User: The target is a histidine phosphatase family protein from a Flavobacteriales bacterium, and the binder is a 65-residue minibinder.

Target sequence: MRTLYIVRHAKSSWADVGMRDFDRPLNERGLHDAPKMARLFSARNEAVDLLVSSPANRAISTARFFAGELGNAAVQEEQGIYLADVRTLMSIIGKLPDTANHVMIFGHNPGLSELVEHLADGRLGDLPTCAIVRIDLQVESWQEVVTGTGTMAWWDTPKKD

Starting binder: QKAFSQMTPLQQLFYLALMRIMEYAKNNPEARRRYAKYAARAQNIGLVTDDDLEYLQWALKRIKR

Here is the predicted structure of the unmutated complex.
Amino acid sequence: MRTLYIVRHAKSSWADVGMRDFDRPLNERGLHDAPKMARLFSARNEAVDLLVSSPANRAISTARFFAGELGNAAVQEEQGIYLADVRTLMSIIGKLPDTANHVMIFGHNPGLSELVEHLADGRLGDLPTCAIVRIDLQVESWQEVVTGTGTMAWWDTPKKD
Amino acid sequence: QKAFSQMTPLQQLFYLALMRIMEYAKNNPEARRRYAKYAARAQNIGLVTDDDLEYLQWALKRIKR
Repeated sequence: MRTLYIVRHAKSSWADVGMRDFDRPLNERGLHDAPKMARLFSARNEAVDLLVSSPANRAISTARFFAGELGNAAVQEEQGIYLADVRTLMSIIGKLPDTANHVMIFGHNPGLSELVEHLADGRLGDLPTCAIVRIDLQVESWQEVVTGTGTMAWWDTPKKD
Repeated sequence: QKAFSQMTPLQQLFYLALMRIMEYAKNNPEARRRYAKYAARAQNIGLVTDDDLEYLQWALKRIKR
């Protein structure tokens, strides 16, 4: 059995119209939500063997808060996750190292929302920023992951306040 | 109905992204249907959300393929 945690990056800033989308930082709300959600995740005492993130500023910044709460785990950057569609996300998942049983990925909508529907029953609709979804996959290797091999174990989102 | 200079940065970026997508969609009926929701929001720019703009950024990457 393999575990996939799917995280949509925390809320980002649109204040600088001239900035490249790749470079947009977390906004004030995102800087509040990301460490909060990382702490809530850490309190679950669930294993994570590998963190993989889109290299876009908003995604890697979110991932670094999680890495810090998980004992300063390293975050692997994967360019293909940046604004990826489901087909690309499935390809990336299929190439994850089989030495990692519990993988957390950080990415973007709509691709992540569609990925959840693709792997499990997908009753969540559009994931809000900094949502965390745990999917348990009944496979012996990542390359065996296909449509419907997952069961959604739980999900969580930031609360306003 | 708002002048462009009176829009927030979110609204300005949404409008610019939508204009690029609409030009692409002129000759693509499937794309016109896919993006019709966002064309309607350009007529009432106050309803535009962060998620709308993130979707359009994702879409712009697709139409360059």

What does the site look like?

Reply: It is mostly loops. The binder's first helix lies against target W14, A15 and V17. Its third helix also reaches W14, pairs acidic side chains with target R8 and K11, and covers target L83, D85 and P110. All structures and outcomes here are computed, with no affinity measurements behind them.

User: Take L10->F + K61->H. Binder L10 touches target W14, and K61 touches target L83.

Reply: This mutant outperforms the start in silico and becomes the parent, the design later mutations build on. F10 stays against target W14, H61 adds target Y82, and binder R62 gains a salt bridge to target D85. Rings may suit these aromatic neighbours, though neither mutation is isolated.

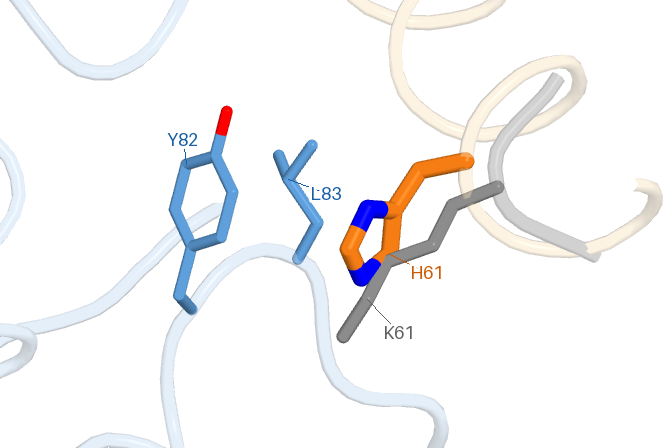
Binder K61->H beside target Y82 and L83, with the old side chain gray, the new orange and target residues blue. Throughout, dashed lines are the polar contacts of just the one model drawn; some don't hold up in repeat predictions, and the text doesn't count them.

User: What about Q11->E + L13->N + D50->A? Q11 has no steady contact, L13 meets target W14 and V17, and D50 pairs with target K11.

Reply: Predicted binding diminishes sharply, and no reliable complex emerges. Alanine cannot keep the salt bridge, but any of these mutations could be responsible.

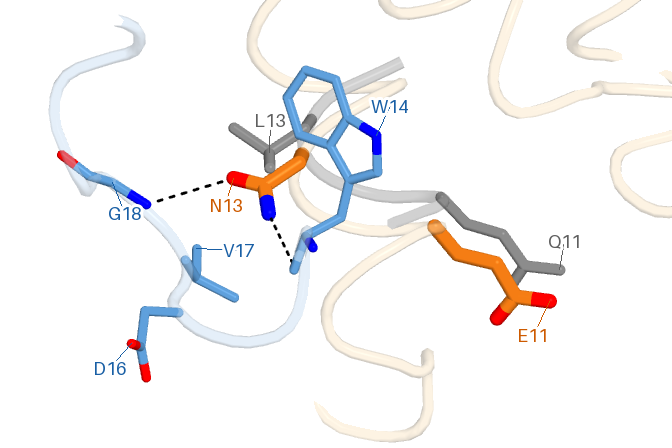
Binder L13->N and Q11->E near target W14, V17 and G18.

User: And E54->D + W58->F? E54 pairs with target R8 and touches W14. W58 covers target L83, D85 and P110, hydrogen bonding to the L83 and A84 backbone.

Reply: It underperforms in silico. D54 pairs with target R8 and also R24, while F58 keeps the packing without the hydrogen bonds. The shorter acid or the ring's lack of a donor may be the cost.

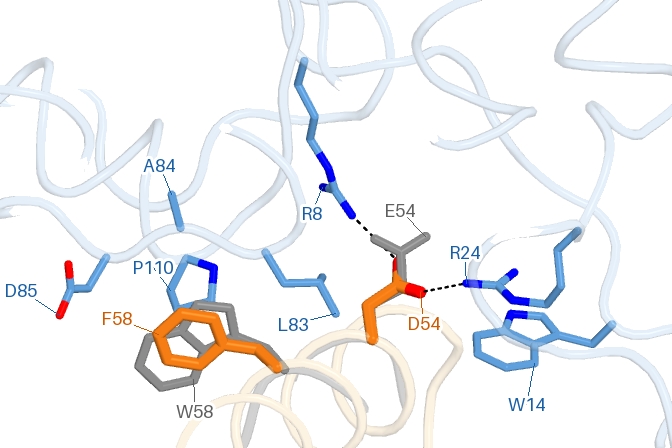
Binder W58->F and E54->D with target R8, R24, L83 and P110.

User: How does L53->F + Y55->F fare? L53 rests on target W14, and Y55 on target P110.

Reply: The pair is predicted to diminish binding greatly, leaving the binder without a dependable placement. F53 may fit poorly beside the target's tryptophan, or the hydroxyl of binder Y55 may matter.

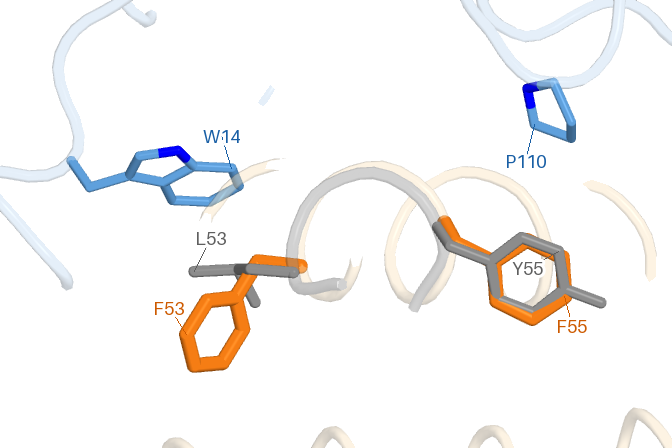
Binder L53->F and Y55->F with target W14 and P110.

User: Consider E54->D + R62->Y. These residues form salt bridges with target R8 and D85, respectively.

Reply: This one underperforms badly in silico. D54 again reaches target R8 and R24, but leaves W14. Y62 touches target A84 and D85 and bonds to the D85 backbone, which may be a poor substitute for a charge pair.

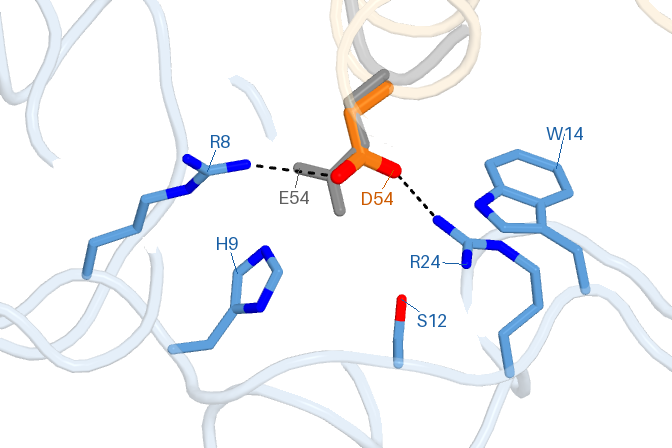
Binder E54->D near target R8, W14 and R24.

User: What of L13->N + M22->E + W58->Y? L13 contacts target W14 and V17, M22 has no steady partner, and W58 lies across target L83 to D85 and P110.

Reply: Together they are predicted to boost binding, and all enter the parent. N13 keeps its neighbours and hydrogen bonds to the backbone of target W14 and G18, a natural job for an amide beside a loop. E22 makes no steady contact. Y58 touches target L83 and P110 without the tryptophan's hydrogen bonds, so those appear dispensable. Binder Y55 now meets target N109 and bonds to D126. The credit cannot be divided, but N13 alone seems unlikely to explain the earlier loss.

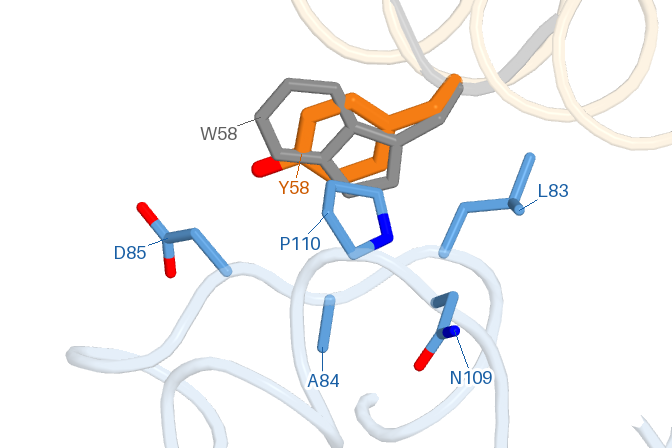
Binder W58->Y among target L83, D85 and P110.

User: How about L16->I + E54->K + H61->I? L16 grazes target V17 and G18. E54 pairs with target R8 and bonds to H9 and S12. H61 touches target Y82 and L83, bonding to the Y82 backbone.

Reply: Modelled binding diminishes steeply, with no credible docking. A lysine facing target R8 probably turns attraction into repulsion, though the isoleucines may contribute.

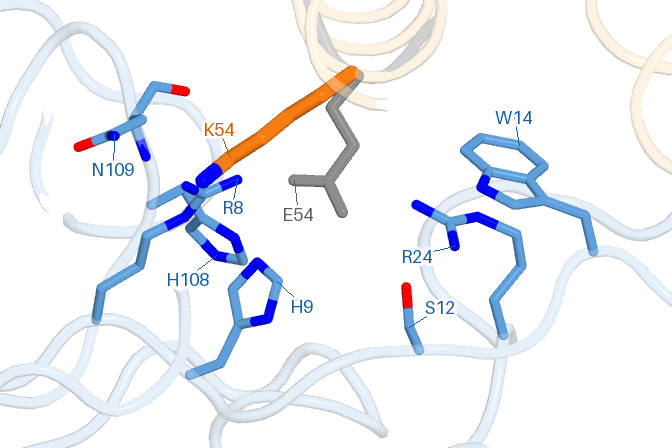
Binder E54->K, overlaid on the parent's pose, near target R8, H9 and R24.

User: And Y55->R + Y58->M? Y55 contacts target N109, P110 and D126, and Y58 contacts target L83 and P110.

Reply: The mutant heavily underperforms the parent in silico. R55 forms a salt bridge with target D126 but loses N109, and M58 trades target L83 for D85. Flexible chains may cover this surface less well than flat rings.

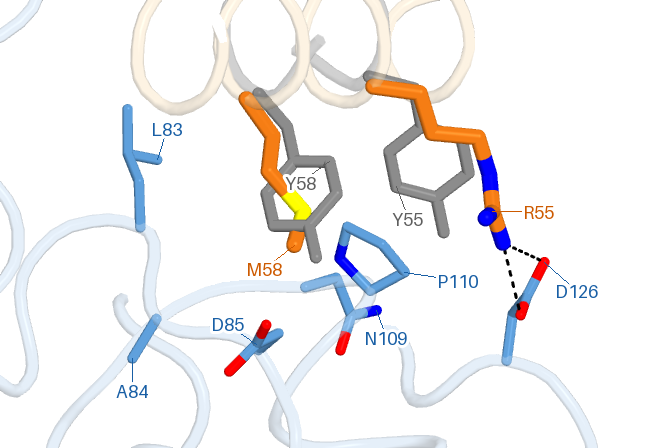
Binder Y58->M and Y55->R with target L83, P110 and D126.

User: What does I21->M do? I21 has no steady target contact.

Reply: It outperforms the parent in silico and is carried forward. M21 has no steady contact either. Elsewhere, binder Y55 gains a hydrogen bond to target N109, while binder H61 loses its bond to target Y82. The effect may be indirect, through packing within the binder.

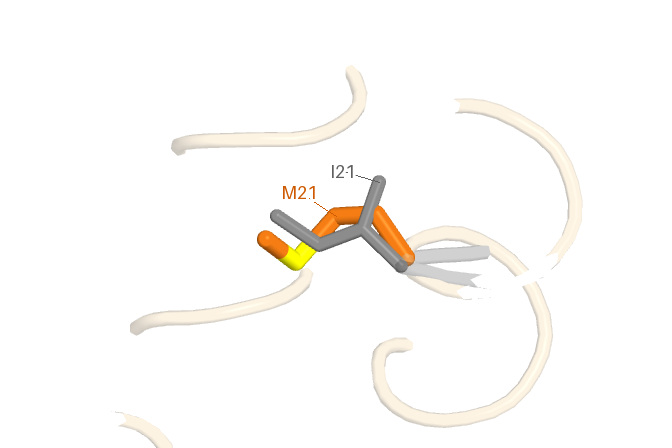
Binder I21->M, with no target residue close enough to draw.

User: And H61->M, where the histidine lies against target Y82 and L83?

Reply: The swap is predicted to diminish binding. M61 keeps the same neighbours, and binder R62 gains a bond to the target L83 backbone, so contacts do not explain it. A ring may simply fit better beside the target's tyrosine.

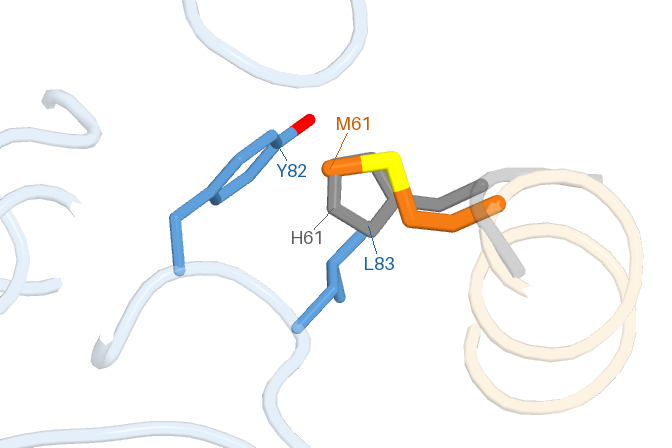
Binder H61->M beside target Y82 and L83.

User: What about L53->V? The leucine sits against target W14.

Reply: In silico, it underperforms by a wide margin. V53 still touches target W14, but binder Y55 loses its bond to target N109 and its packing with D126. Valine is shorter and less suited to helices, so it may reseat the third helix.

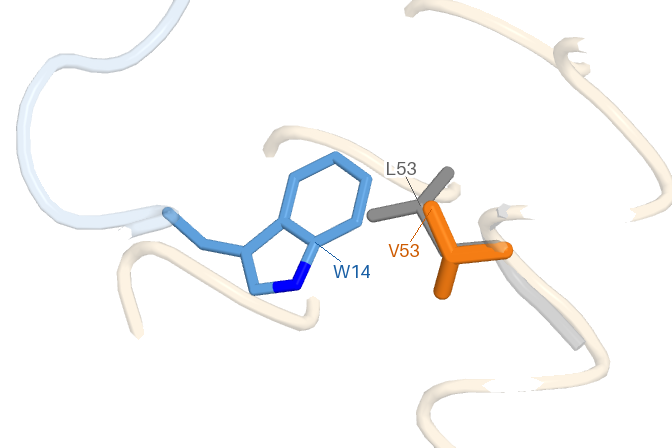
Binder L53->V beside target W14.

User: Take F10->L + E54->K. F10 leans on target W14, and E54 pairs with target R8.

Reply: Predicted binding diminishes drastically, and no trustworthy pose is found. Leucine was compatible with a docked starting design, so the charge reversal is the likelier cause.

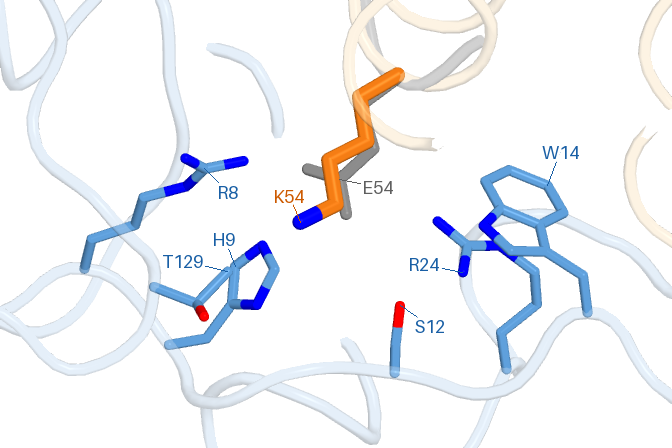
Binder E54->K, overlaid on the parent's pose, near target R8 and R24.

User: How does Q57->E do? Q57 touches target W14 and D21.

Reply: It roughly matches the parent in silico and is not kept. E57 loses target W14 and sits close to the like charge of D21, which suggests a tolerant position.

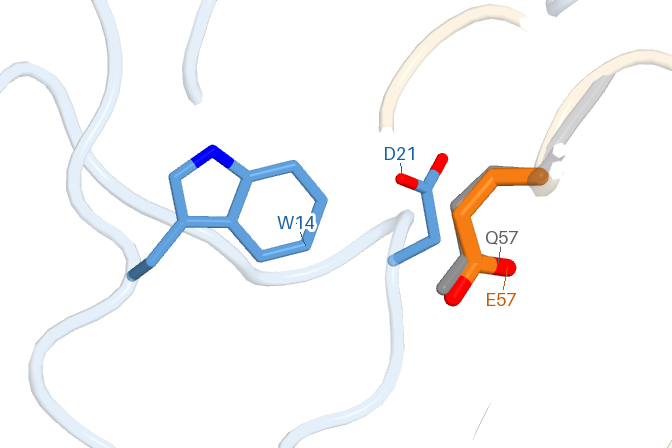
Binder Q57->E with target W14 and D21.

User: And E54->D + Y55->Q? E54 pairs with target R8, while Y55 touches target P110 and bonds to N109 and D126.

Reply: Expect diminished binding from this mutant. D54 pairs with target R8 and R24, but Q55 finds no steady partner. Losing the tyrosine's contacts plausibly hurts, though every mutant carrying D54 has also trailed its parent.

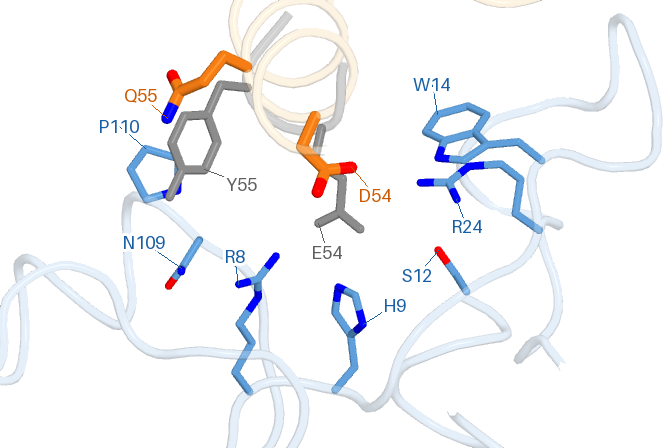
Binder E54->D and Y55->Q near target R8, R24, N109 and P110.

User: What of E54->H + Y55->L + R62->H? The old residues engage target R8, the patch around P110, and D85, respectively.

Reply: The combination severely underperforms in silico. H54 only brushes target R8 and its surroundings, and L55 retains just target P110. H62 touches target D85 and bonds to the L83 backbone. Losing the salt bridges and the tyrosine's hydrogen bonds together probably explains the drop.

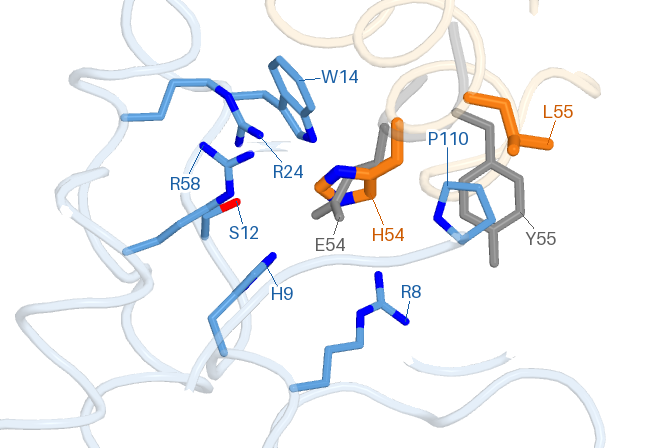
Binder E54->H and Y55->L near target R8, W14 and P110.

User: And F10->E + Y58->D? F10 meets target W14, and Y58 covers target L83, D85 and P110.

Reply: These are predicted to diminish binding profoundly, with no convincing arrangement of the complex. Both put charge against nonpolar surface, and D58 may also repel target D85.

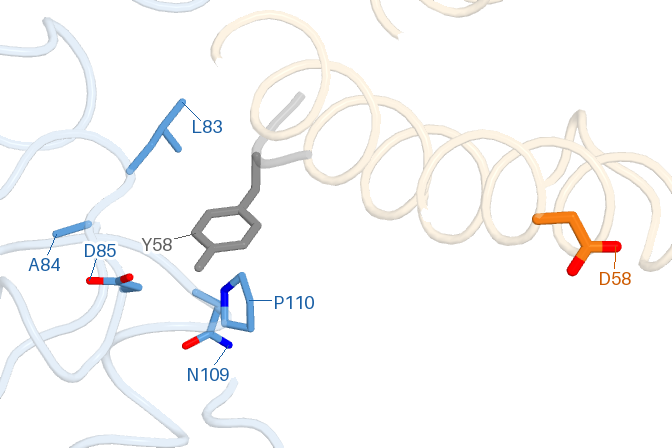
Binder Y58->D, overlaid on the parent's pose, near target L83, D85 and P110.

User: Which design is best overall?

Reply: The one carrying L10->F + L13->N + I21->M + M22->E + W58->Y + K61->H. It far outperforms the start in silico, with a confidently modelled interface.

Final binder: QKAFSQMTPFQQNFYLALMRMEEYAKNNPEARRRYAKYAARAQNIGLVTDDDLEYLQYALHRIKR

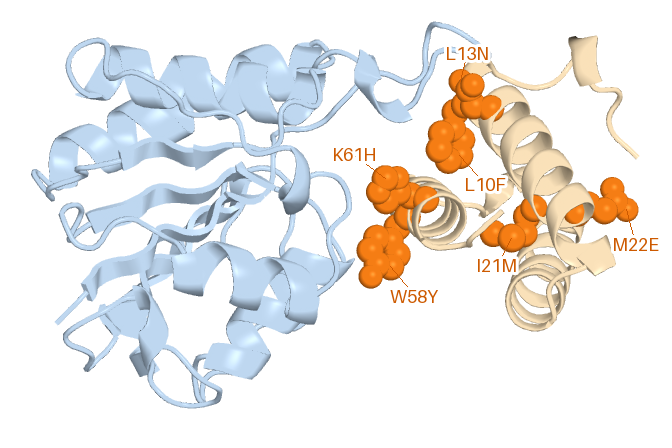
The final complex, target pale blue and binder pale orange, with side chains that differ from the start as orange spheres.

User: So what does this target want?

Reply: The predictions favor nonpolar cover for target W14 from binder F10 and L53, with N13 bonding to the nearby loop backbone. They favor rings along the third helix: binder Y55 at target N109, P110 and D126, Y58 over target L83 and P110, and H61 beside target Y82. They also favor complementary charges, with binder D51 and E54 facing target R8, D50 facing K11, and R62 facing D85.

Single mutations support leucine over valine at binder position 53, histidine over methionine at 61, and methionine over isoleucine at 21, while 57 accepts glutamate. The rest is inferred from contacts and combined mutations, which argue against lysine at 54, acids at 10 and 58, and giving up Y55 or R62.